Student: The target is a DUF1036 domain-containing protein from Streptomycetaceae: MLKFINGYSAKINVMIERLDNGCRPEPWRRTGWWVIEPGGSKVAYGGDLADVNRYWYWFAFATDGRKWSGPFPENVPHSVFDWCPDVASSPSMNIGMRKLDVNGADDKVLRLVQ

The starting antibody Fv, numbered sequentially along each chain, is: VH: EVQLVQSGAEVKKPGASVKVSCKASGYTYHRNKIHWVRQAPGQGLEWIGGIYPHAELAYYRRKFQGRVTMTADTSTSTVYMELSSLRSEDTAVYYCARKYLTLDVYIFGLLYWGQGTLVTVSS VL: DVQVTQSPSSLSASVGDRVTITCRSSQSLLSDGGYNFLSWYLHKPGKAPQLLIYDASTRASGVPDRFSGSGSGTDFTLTISSLQPEDFATYYCLQSYSNPSTFGQGTKVEIK

The predicted pose of the binder on its target:
């Protein structure tokens, strides 16, 4: 499983991108938002991570403007989504994702802190 | 601006391997697959495979499965196509190509092509 | 794997003729977003292939308006409305809906 823990002082919103060979035209499924209260947690994916792919991508932001971002650009909507499409939708935003290397592990826990 | 620059022509004997490089300038976007396409003399265009460099994920046409390996060095923005167990039928011009995909512009056709690399397999 | 088949494999035409090339896919290339992942290329010896049409009907920048694409799902057509001397070449369709991507076998357009 892939689990996020909000170790931050404000509410956070989390998205993930994972490999899904059932997706068209590109195999990159985007899913969000998991809304996590301070001290809370959410499971973003319940299956064995290494069975899907070695590399997973994620992004999070807090209601106070703090971001957990990286160099992997992506377009996501403001509302809840579970997408296979490779086209921009409106209204939407451009983000930078972080890369997670699961390296054979079936479970990962990411704790978001200050 | 995207440019694809390939390594130079190669002459190989049957049974050898060849490794062709393709250096991409510019933008990193993990959905920008680098495609490899060849044309043998008198033949059509043939898709060999493609690689998502940042995910280290490659897809191959079944005909080439077991003889082709695609790798990436993201620090140098270079992808490689290695073809092993070469035969005379592998004599061709080999191209790398990609789409133009950004966050705001989606051209799903292969807009950018390398200059081509002639590989000659002869005894 | 998705297969695409072009017709005809070759044709002879004169300058000014209307030329029609078809591409048929073994399965639909239409995405949920309404895009057809079918593109058309022109290829001349000694040069890299040139993208003409993507998304079944959208001309790439700099491509003359005598080139048009049509169709959706499984059946696609490239049309050259008035053939010019520079247009005799080999034309290819490519499906990029799923991996592996596949080219049609090509259509050689020759001048009479």
């Amino acid at each position: 499983m892939l689990k996020f823990i909000n170790g931050y002082s404000a509410k956070i919103n989390v998205m993930i991108e994972r490999l899904d060979n059932g997706c068209r035209p590109e195999p990159w499924r985007r899913t969000g938002w998991w809304v996590i209260e301070p001290g809370g947690s959410k499971v973003a994916y319940g299956g064995d991570l290494a069975d899907v792919n070695r590399y997973w991508y994620w992004f999070a932001f807090a209601t106070d403007g703090r971001k957990w971002s990286g160099p992997f650009p992506e377009n996501v909507p403001h509302s809840v989504f579970d997408w296979c499409p490779d086209v921009a939708s409106s209204p939407s935003m451009n983000i930078g994702m972080r890369k997670l290397d699961v390296n054979g592990a079936d479970d990962k826990v990411l704790r978001l802190v200050q | 601006e995207v440019q694809l620059v390939q390594s130079g022509a190669e002459v190989k004997k049957p049974g050898a391997s060849v490794k062709v490089s393709c250096k991409a300038s510019g933008y990193t976007y993990h959905r920008n697959k680098i495609h490899w396409v060849r044309q043998a003399p008198g033949q059509g265009l043939e898709w060999i495979g493609g690689i998502y460099p940042h995910a280290e994920l490659a897809y191959y046409r079944r005909k080439f499965q077991g003889r082709v390996t695609m790798t990436a060095d993201t620090s140098t923005s270079t992808v490689y196509m290695e073809l092993s167990s070469l035969r005379s039928e592998d004599t061709a011009v080999y191209y790398c190509a990609r789409k133009y995909l950004t966050l705001d512009v989606y051209i799903f056709g292969l807009l950018y092509w390398g200059q081509g690399t002639l590989v000659t397999v002869s005894s | 794997d998705v297969q695409v088949t072009q017709s005809p494999s070759s044709l002879s035409a004169s300058v000014g003729d209307r030329v029609t090339i078809t591409c048929r896919s073994s399965q639909s290339l239409l995405s949920d977003g309404g895009y057809n992942f079918l593109s058309w290329y022109l290829h001349k010896p000694g040069k890299a292939p040139q993208l003409l049409i993507y998304d079944a009907s959208t001309r790439a920048s700099g491509v003359p308006d005598r080139f048009s694409g049509s169709g959706s799902g499984t059946d696609f057509t490239l049309t050259i409305s008035s053939l010019q001397p520079e247009d005799f070449a080999t034309y290819y369709c490519l499906q990029s809906y799923s991996n592996p991507s596949t080219f049609g076998q090509g259509t050689k357009v020759e001048i009479k």

Tutor: All the structures and binding outcomes we discuss are computed, not measured.

Student: What does VH Y52L do?

Tutor: The predicted effect is strongly negative. VH Tyr52 hydrogen-bonds to target Glu26 and rests against target Pro27. Leucine has neither the hydroxyl nor the ring, which may explain the drop, but this candidate cannot be placed reliably on the target, so its contacts are unknown. The starting design remains the current lead.

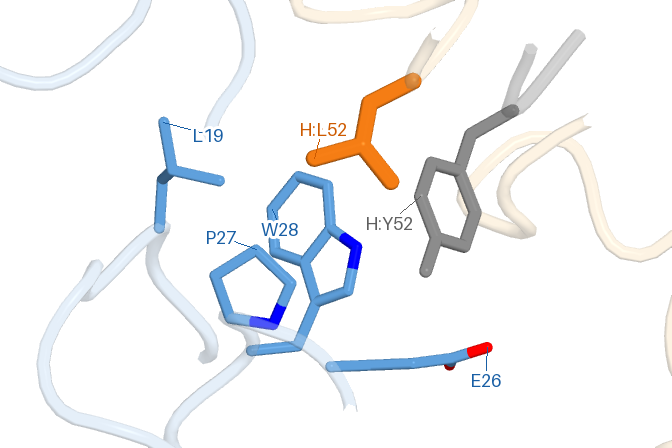
VH Y52L, with the old side chain in gray, the new one in orange, and target Leu19, Glu26, Pro27 and Trp28 in blue. These views use one predicted model apiece and draw its polar contacts as dashes; the text goes by what most predictions agree on, which may be fewer bonds.

Student: And VL Y35K?

Tutor: It has a large positive predicted effect and becomes the current lead. The tyrosine has no consistent contact with the target, while the lysine just reaches target Asp86. A positive charge near that carboxylate plausibly helps. Packing also appears elsewhere: VH Arg31, Leu101 and Leu103 meet target Pro85, Glu26 and Asn75, respectively.

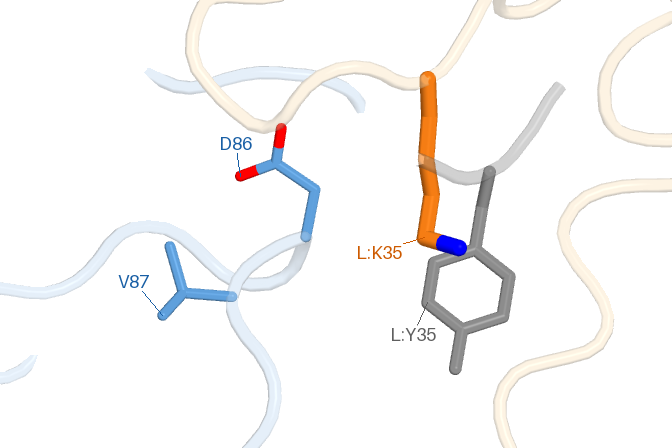
VL Y35K beside target Asp86 and Val87.

Student: What about VH Y29S/H54D on top of that?

Tutor: The predicted effect is negative, so neither swap is kept. VH Ser29 still touches target Pro73 but lacks the tyrosine's hydrogen bond to target Glu74. VH Asp54 keeps the histidine's contact with target Phe72 and its backbone hydrogen bond with target Lys99. VH His30 gains some packing, while the packing that arrived with VL Lys35 disappears. The lost hydrogen bond is a reasonable suspect, but the swaps cannot be separated.

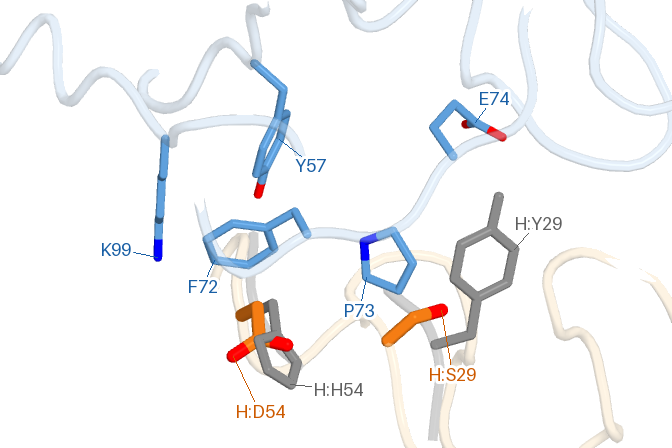
VH Y29S/H54D with target Tyr57, Phe72, Pro73, Glu74 and Lys99.

Student: How does VH A55D/VL S96V fare?

Tutor: Its predicted effect is positive, and both swaps join the current lead. VH Ala55 touches only target Trp28. Aspartate keeps that contact, lies against target Tyr55 and hydrogen-bonds to target Asn53 and Tyr57, whose amide and hydroxyl groups suit a carboxylate. Meanwhile, VH His30 trades target Glu17 for Phe72, and VH Arg31 leaves target Pro85. VL position 96 only grazes target Pro25 with either side chain, so the contacts point toward the aspartate, though this pair cannot establish that.

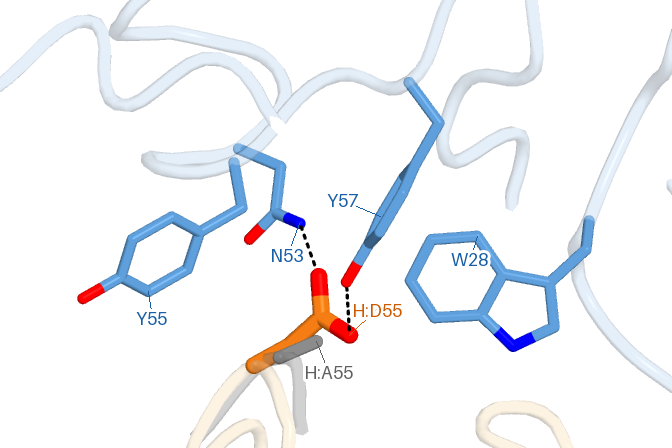
VH A55D among target Trp28, Asn53, Tyr55 and Tyr57.

Student: What happens with VH R31Y/VL F37Q?

Tutor: The predicted effect is sharply negative, and the current lead stands. VH Arg31 lies against target Trp28, and VL Phe37 against target Arg24, Pro25 and Asp86. The candidate gives up a positive charge at one site and an aromatic face at the other. With no dependable model of its complex, either change could be responsible.

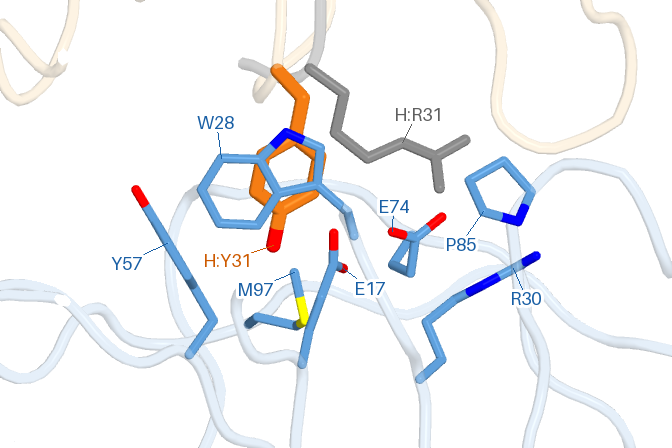
VH R31Y laid onto the current lead's pose, near target Glu17, Trp28, Arg30, Tyr57 and Glu74.

Student: And VH Y52K/D55I?

Tutor: This pair is dropped, with a large negative predicted effect. In the current lead, VH Tyr52 bonds to target Glu26 and covers target Pro27 and Trp28, while VH Asp55 bonds to target Asn53 and Tyr57. Lysine could in principle pair with the glutamate, but it has no ring, and isoleucine's side chain cannot hydrogen-bond. That is only chemical inference, since the candidate's position on the target is uncertain.

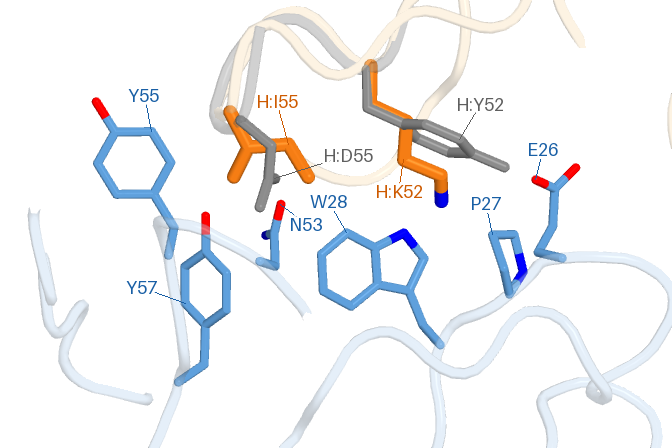
VH Y52K/D55I with target Glu26, Pro27, Trp28, Asn53, Tyr55 and Tyr57.

Student: What comes of VH L57Y/VL Y97Q?

Tutor: A negative predicted effect, so both are left behind. VH Leu57 sits against target Leu19 and Trp28. Tyrosine there loses the tryptophan contact and bonds to target Asn21, but VH Tyr59 loses its own bond to that residue, so one partner seems merely to replace another. VL Gln97 still touches target Arg24, without the earlier backbone hydrogen bond. Either site could account for the decline.

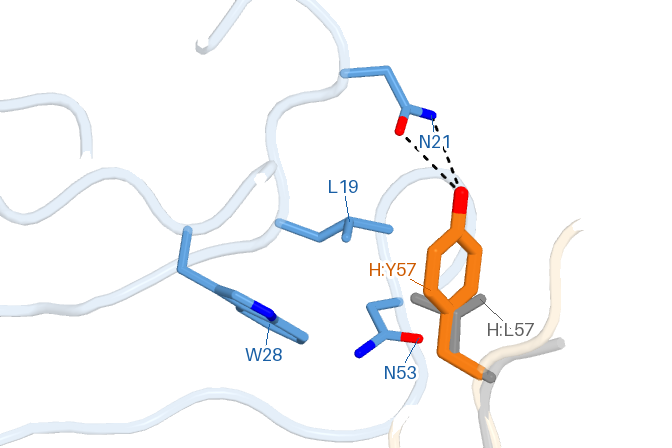
VH L57Y near target Leu19, Asn21, Trp28 and Asn53.

Student: How about VL S98T?

Tutor: The predicted effect is about neutral, and the current lead keeps its serine. Both side chains only brush target Arg24, so the added methyl group appears to offer little. VL Phe37 loses contact with that arginine at no evident cost.

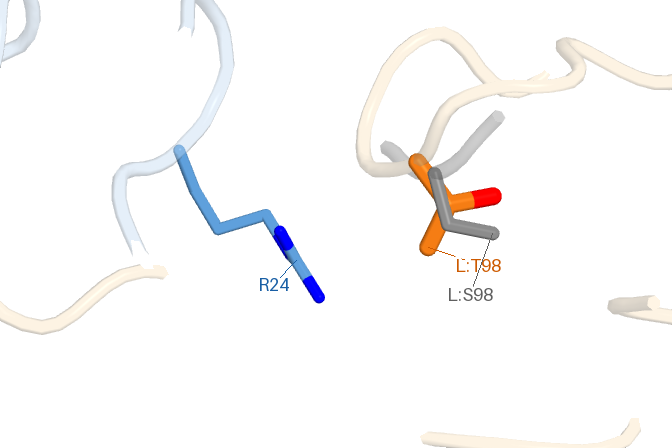
VL S98T next to target Arg24.

Student: And VH D55S/VL S98T?

Tutor: Here the predicted effect is strongly negative, and the pair is discarded. VH Ser55 touches target Trp28 but loses the contact with target Tyr55 and the bonds to target Asn53 and Tyr57. VL Gly33 also loses its backbone bond to target Asp86, and new contacts from VH His30 and Glu56 apparently do not compensate. Because VL S98T alone is neutral, VH D55S is the likely cause. Serine is polar, but perhaps too short to stand in for a carboxylate.

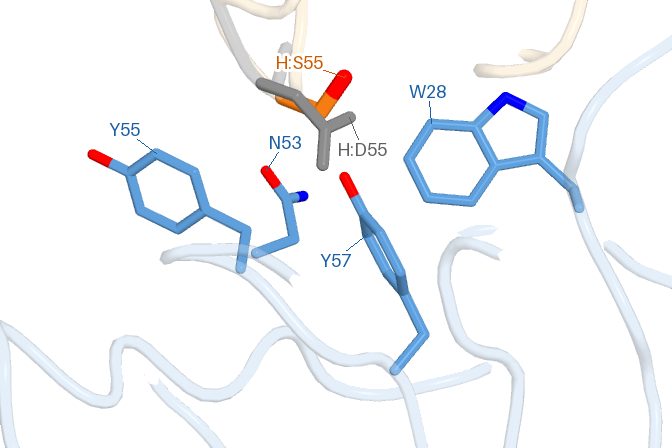
VH D55S among target Trp28, Asn53, Tyr55 and Tyr57.

Student: What does VH H54N do?

Tutor: The prediction is essentially unchanged, so histidine stays. Asparagine loses the packing against target Phe72 but keeps the backbone hydrogen bond with target Lys99. This suggests that the ring is dispensable here.

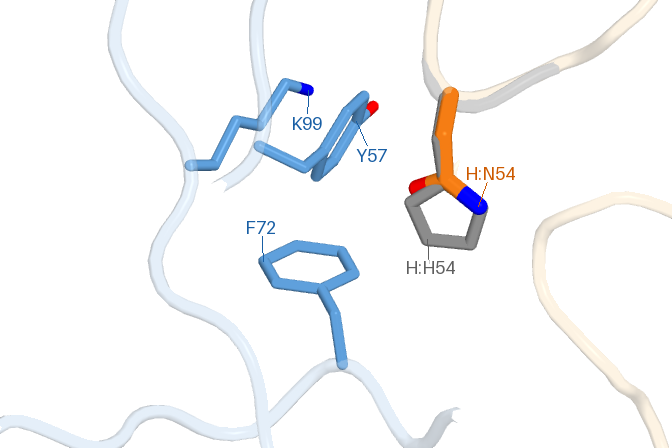
VH H54N with target Tyr57, Phe72 and Lys99.

Student: What about VH K99Y/VL G33S?

Tutor: The predicted effect is positive, making this candidate the current lead. VH Lys99 forms a salt bridge with target Glu26, which the tyrosine hardly reaches. However, VH Lys33 takes over the salt bridge, and VH Tyr52 and Phe108 close against the glutamate as VH Leu101 leaves it. VL Ser33 hydrogen-bonds to target Asp86, where glycine had a backbone bond. The gain could come from the rearranged charge pairing, the added serine hydroxyl or both.

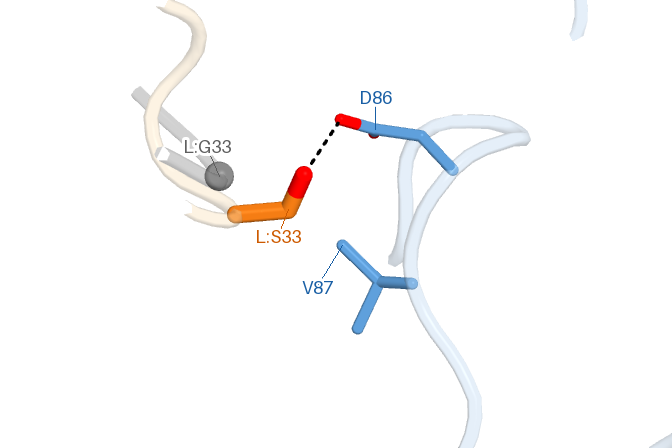
VL G33S beside target Asp86 and Val87.

Student: And VH F108Y?

Tutor: Its predicted effect is negligible, and phenylalanine is retained. Tyrosine still lies against target Pro25, Glu26 and Asp86, though no longer Pro85. The shared ring probably does the work, with no apparent benefit from the hydroxyl.

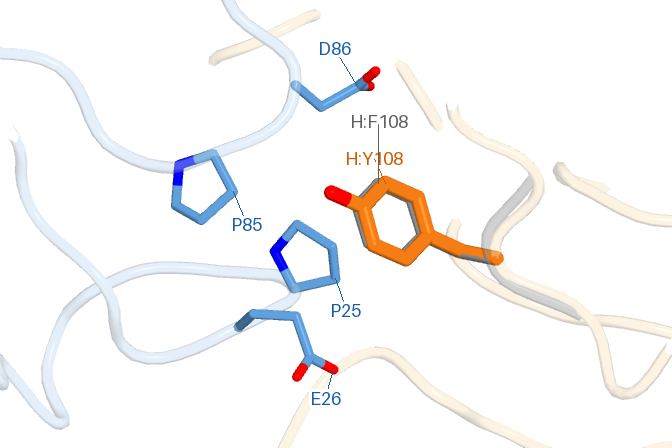
VH F108Y with target Pro25, Glu26, Pro85 and Asp86.

Student: How does VH D55L/VL V96F compare?

Tutor: The predicted effect is negative, leaving the current lead in place. VH Leu55 makes only a backbone hydrogen bond with target Asn53, in place of the aspartate's polar network and aromatic contacts. Its neighbours shift too: VH His54 moves from target Phe72 and Lys99 to target Tyr57, and VH Leu57 loses target Trp28. VL Phe96 still just skims target Pro25, so the disturbed CDR-H2 loop is the likelier explanation, though not a proven one.

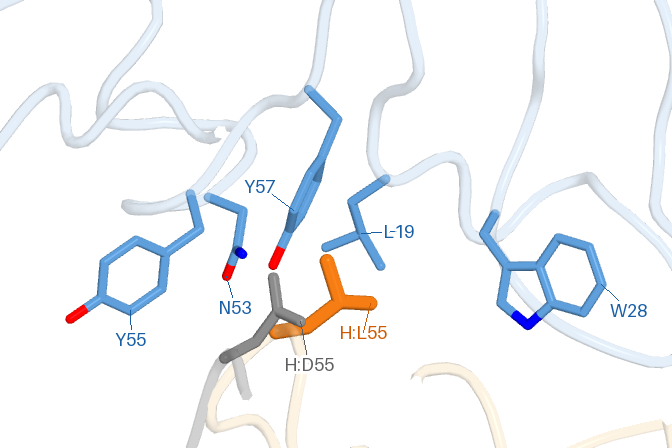
VH D55L near target Leu19, Trp28, Asn53, Tyr55 and Tyr57.

Student: What about VH D55A/F108Y?

Tutor: That candidate has a negative predicted effect and is not kept. VH Ala55 holds on to target Trp28 alone, and VH Tyr108 touches target Pro25 and Glu26 but not Pro85 or Asp86. Since VH F108Y by itself changes little, the missing aspartate hydrogen bonds probably explain the decline. The contacts do not settle why the earlier serine candidate falls further, and it starts from a different lead.

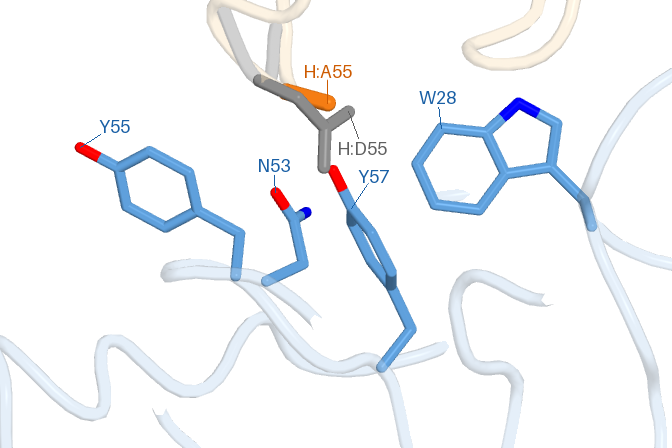
VH D55A among target Trp28, Asn53, Tyr55 and Tyr57.

Student: Which design ranks highest overall?

Tutor: The one carrying VH A55D/K99Y and VL G33S/Y35K/S96V, whose predicted effect relative to the start is strongly positive: VH: EVQLVQSGAEVKKPGASVKVSCKASGYTYHRNKIHWVRQAPGQGLEWIGGIYPHDELAYYRRKFQGRVTMTADTSTSTVYMELSSLRSEDTAVYYCARYYLTLDVYIFGLLYWGQGTLVTVSS VL: DVQVTQSPSSLSASVGDRVTITCRSSQSLLSDSGKNFLSWYLHKPGKAPQLLIYDASTRASGVPDRFSGSGSGTDFTLTISSLQPEDFATYYCLQVYSNPSTFGQGTKVEIK

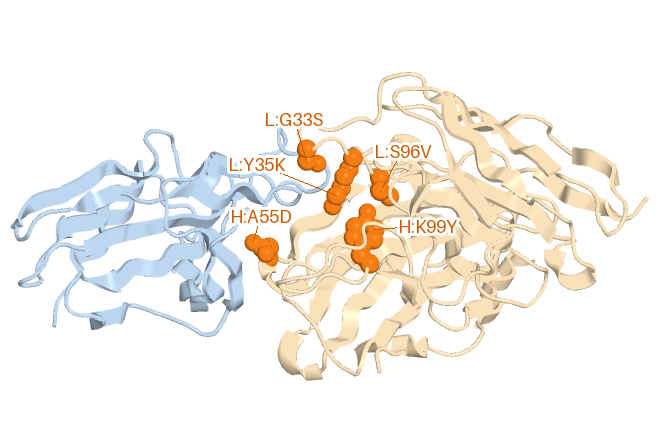
The whole final complex, with the target in pale blue, the binder in pale orange and the side chains that differ from the start as orange spheres.

Student: So what does this target want from a binder?

Tutor: The predictions favor aspartate at VH position 55, bonding to target Asn53 and Tyr57, and tyrosine at VH position 52, spanning target Glu26, Pro27 and Trp28. They also favor positive charges and hydrogen-bond donors near the target's acidic loop residues. VL Lys35, which is beneficial on its own, lies near target Asp86, VL Ser31 and Ser33 bond to that aspartate, and VH Lys33 pairs with target Glu26.

Around these, the modelled interface uses VH Tyr29 and Leu103 on target Pro73 and Glu74, VH Arg31 on target Glu17 and Trp28, and VH Leu57 on target Leu19 and Trp28. The rings of VH Phe108, VL Phe37 and VL Tyr97 cover the target loop from Arg24 to Glu26. Support for these choices is less direct, coming mostly from contacts or paired swaps.

There is room for asparagine at VH position 54, tyrosine at VH position 108 or threonine at VL position 98. The predictions argue against removing the VH Tyr52 ring, and against replacing VH Asp55 with a smaller or hydrophobic side chain.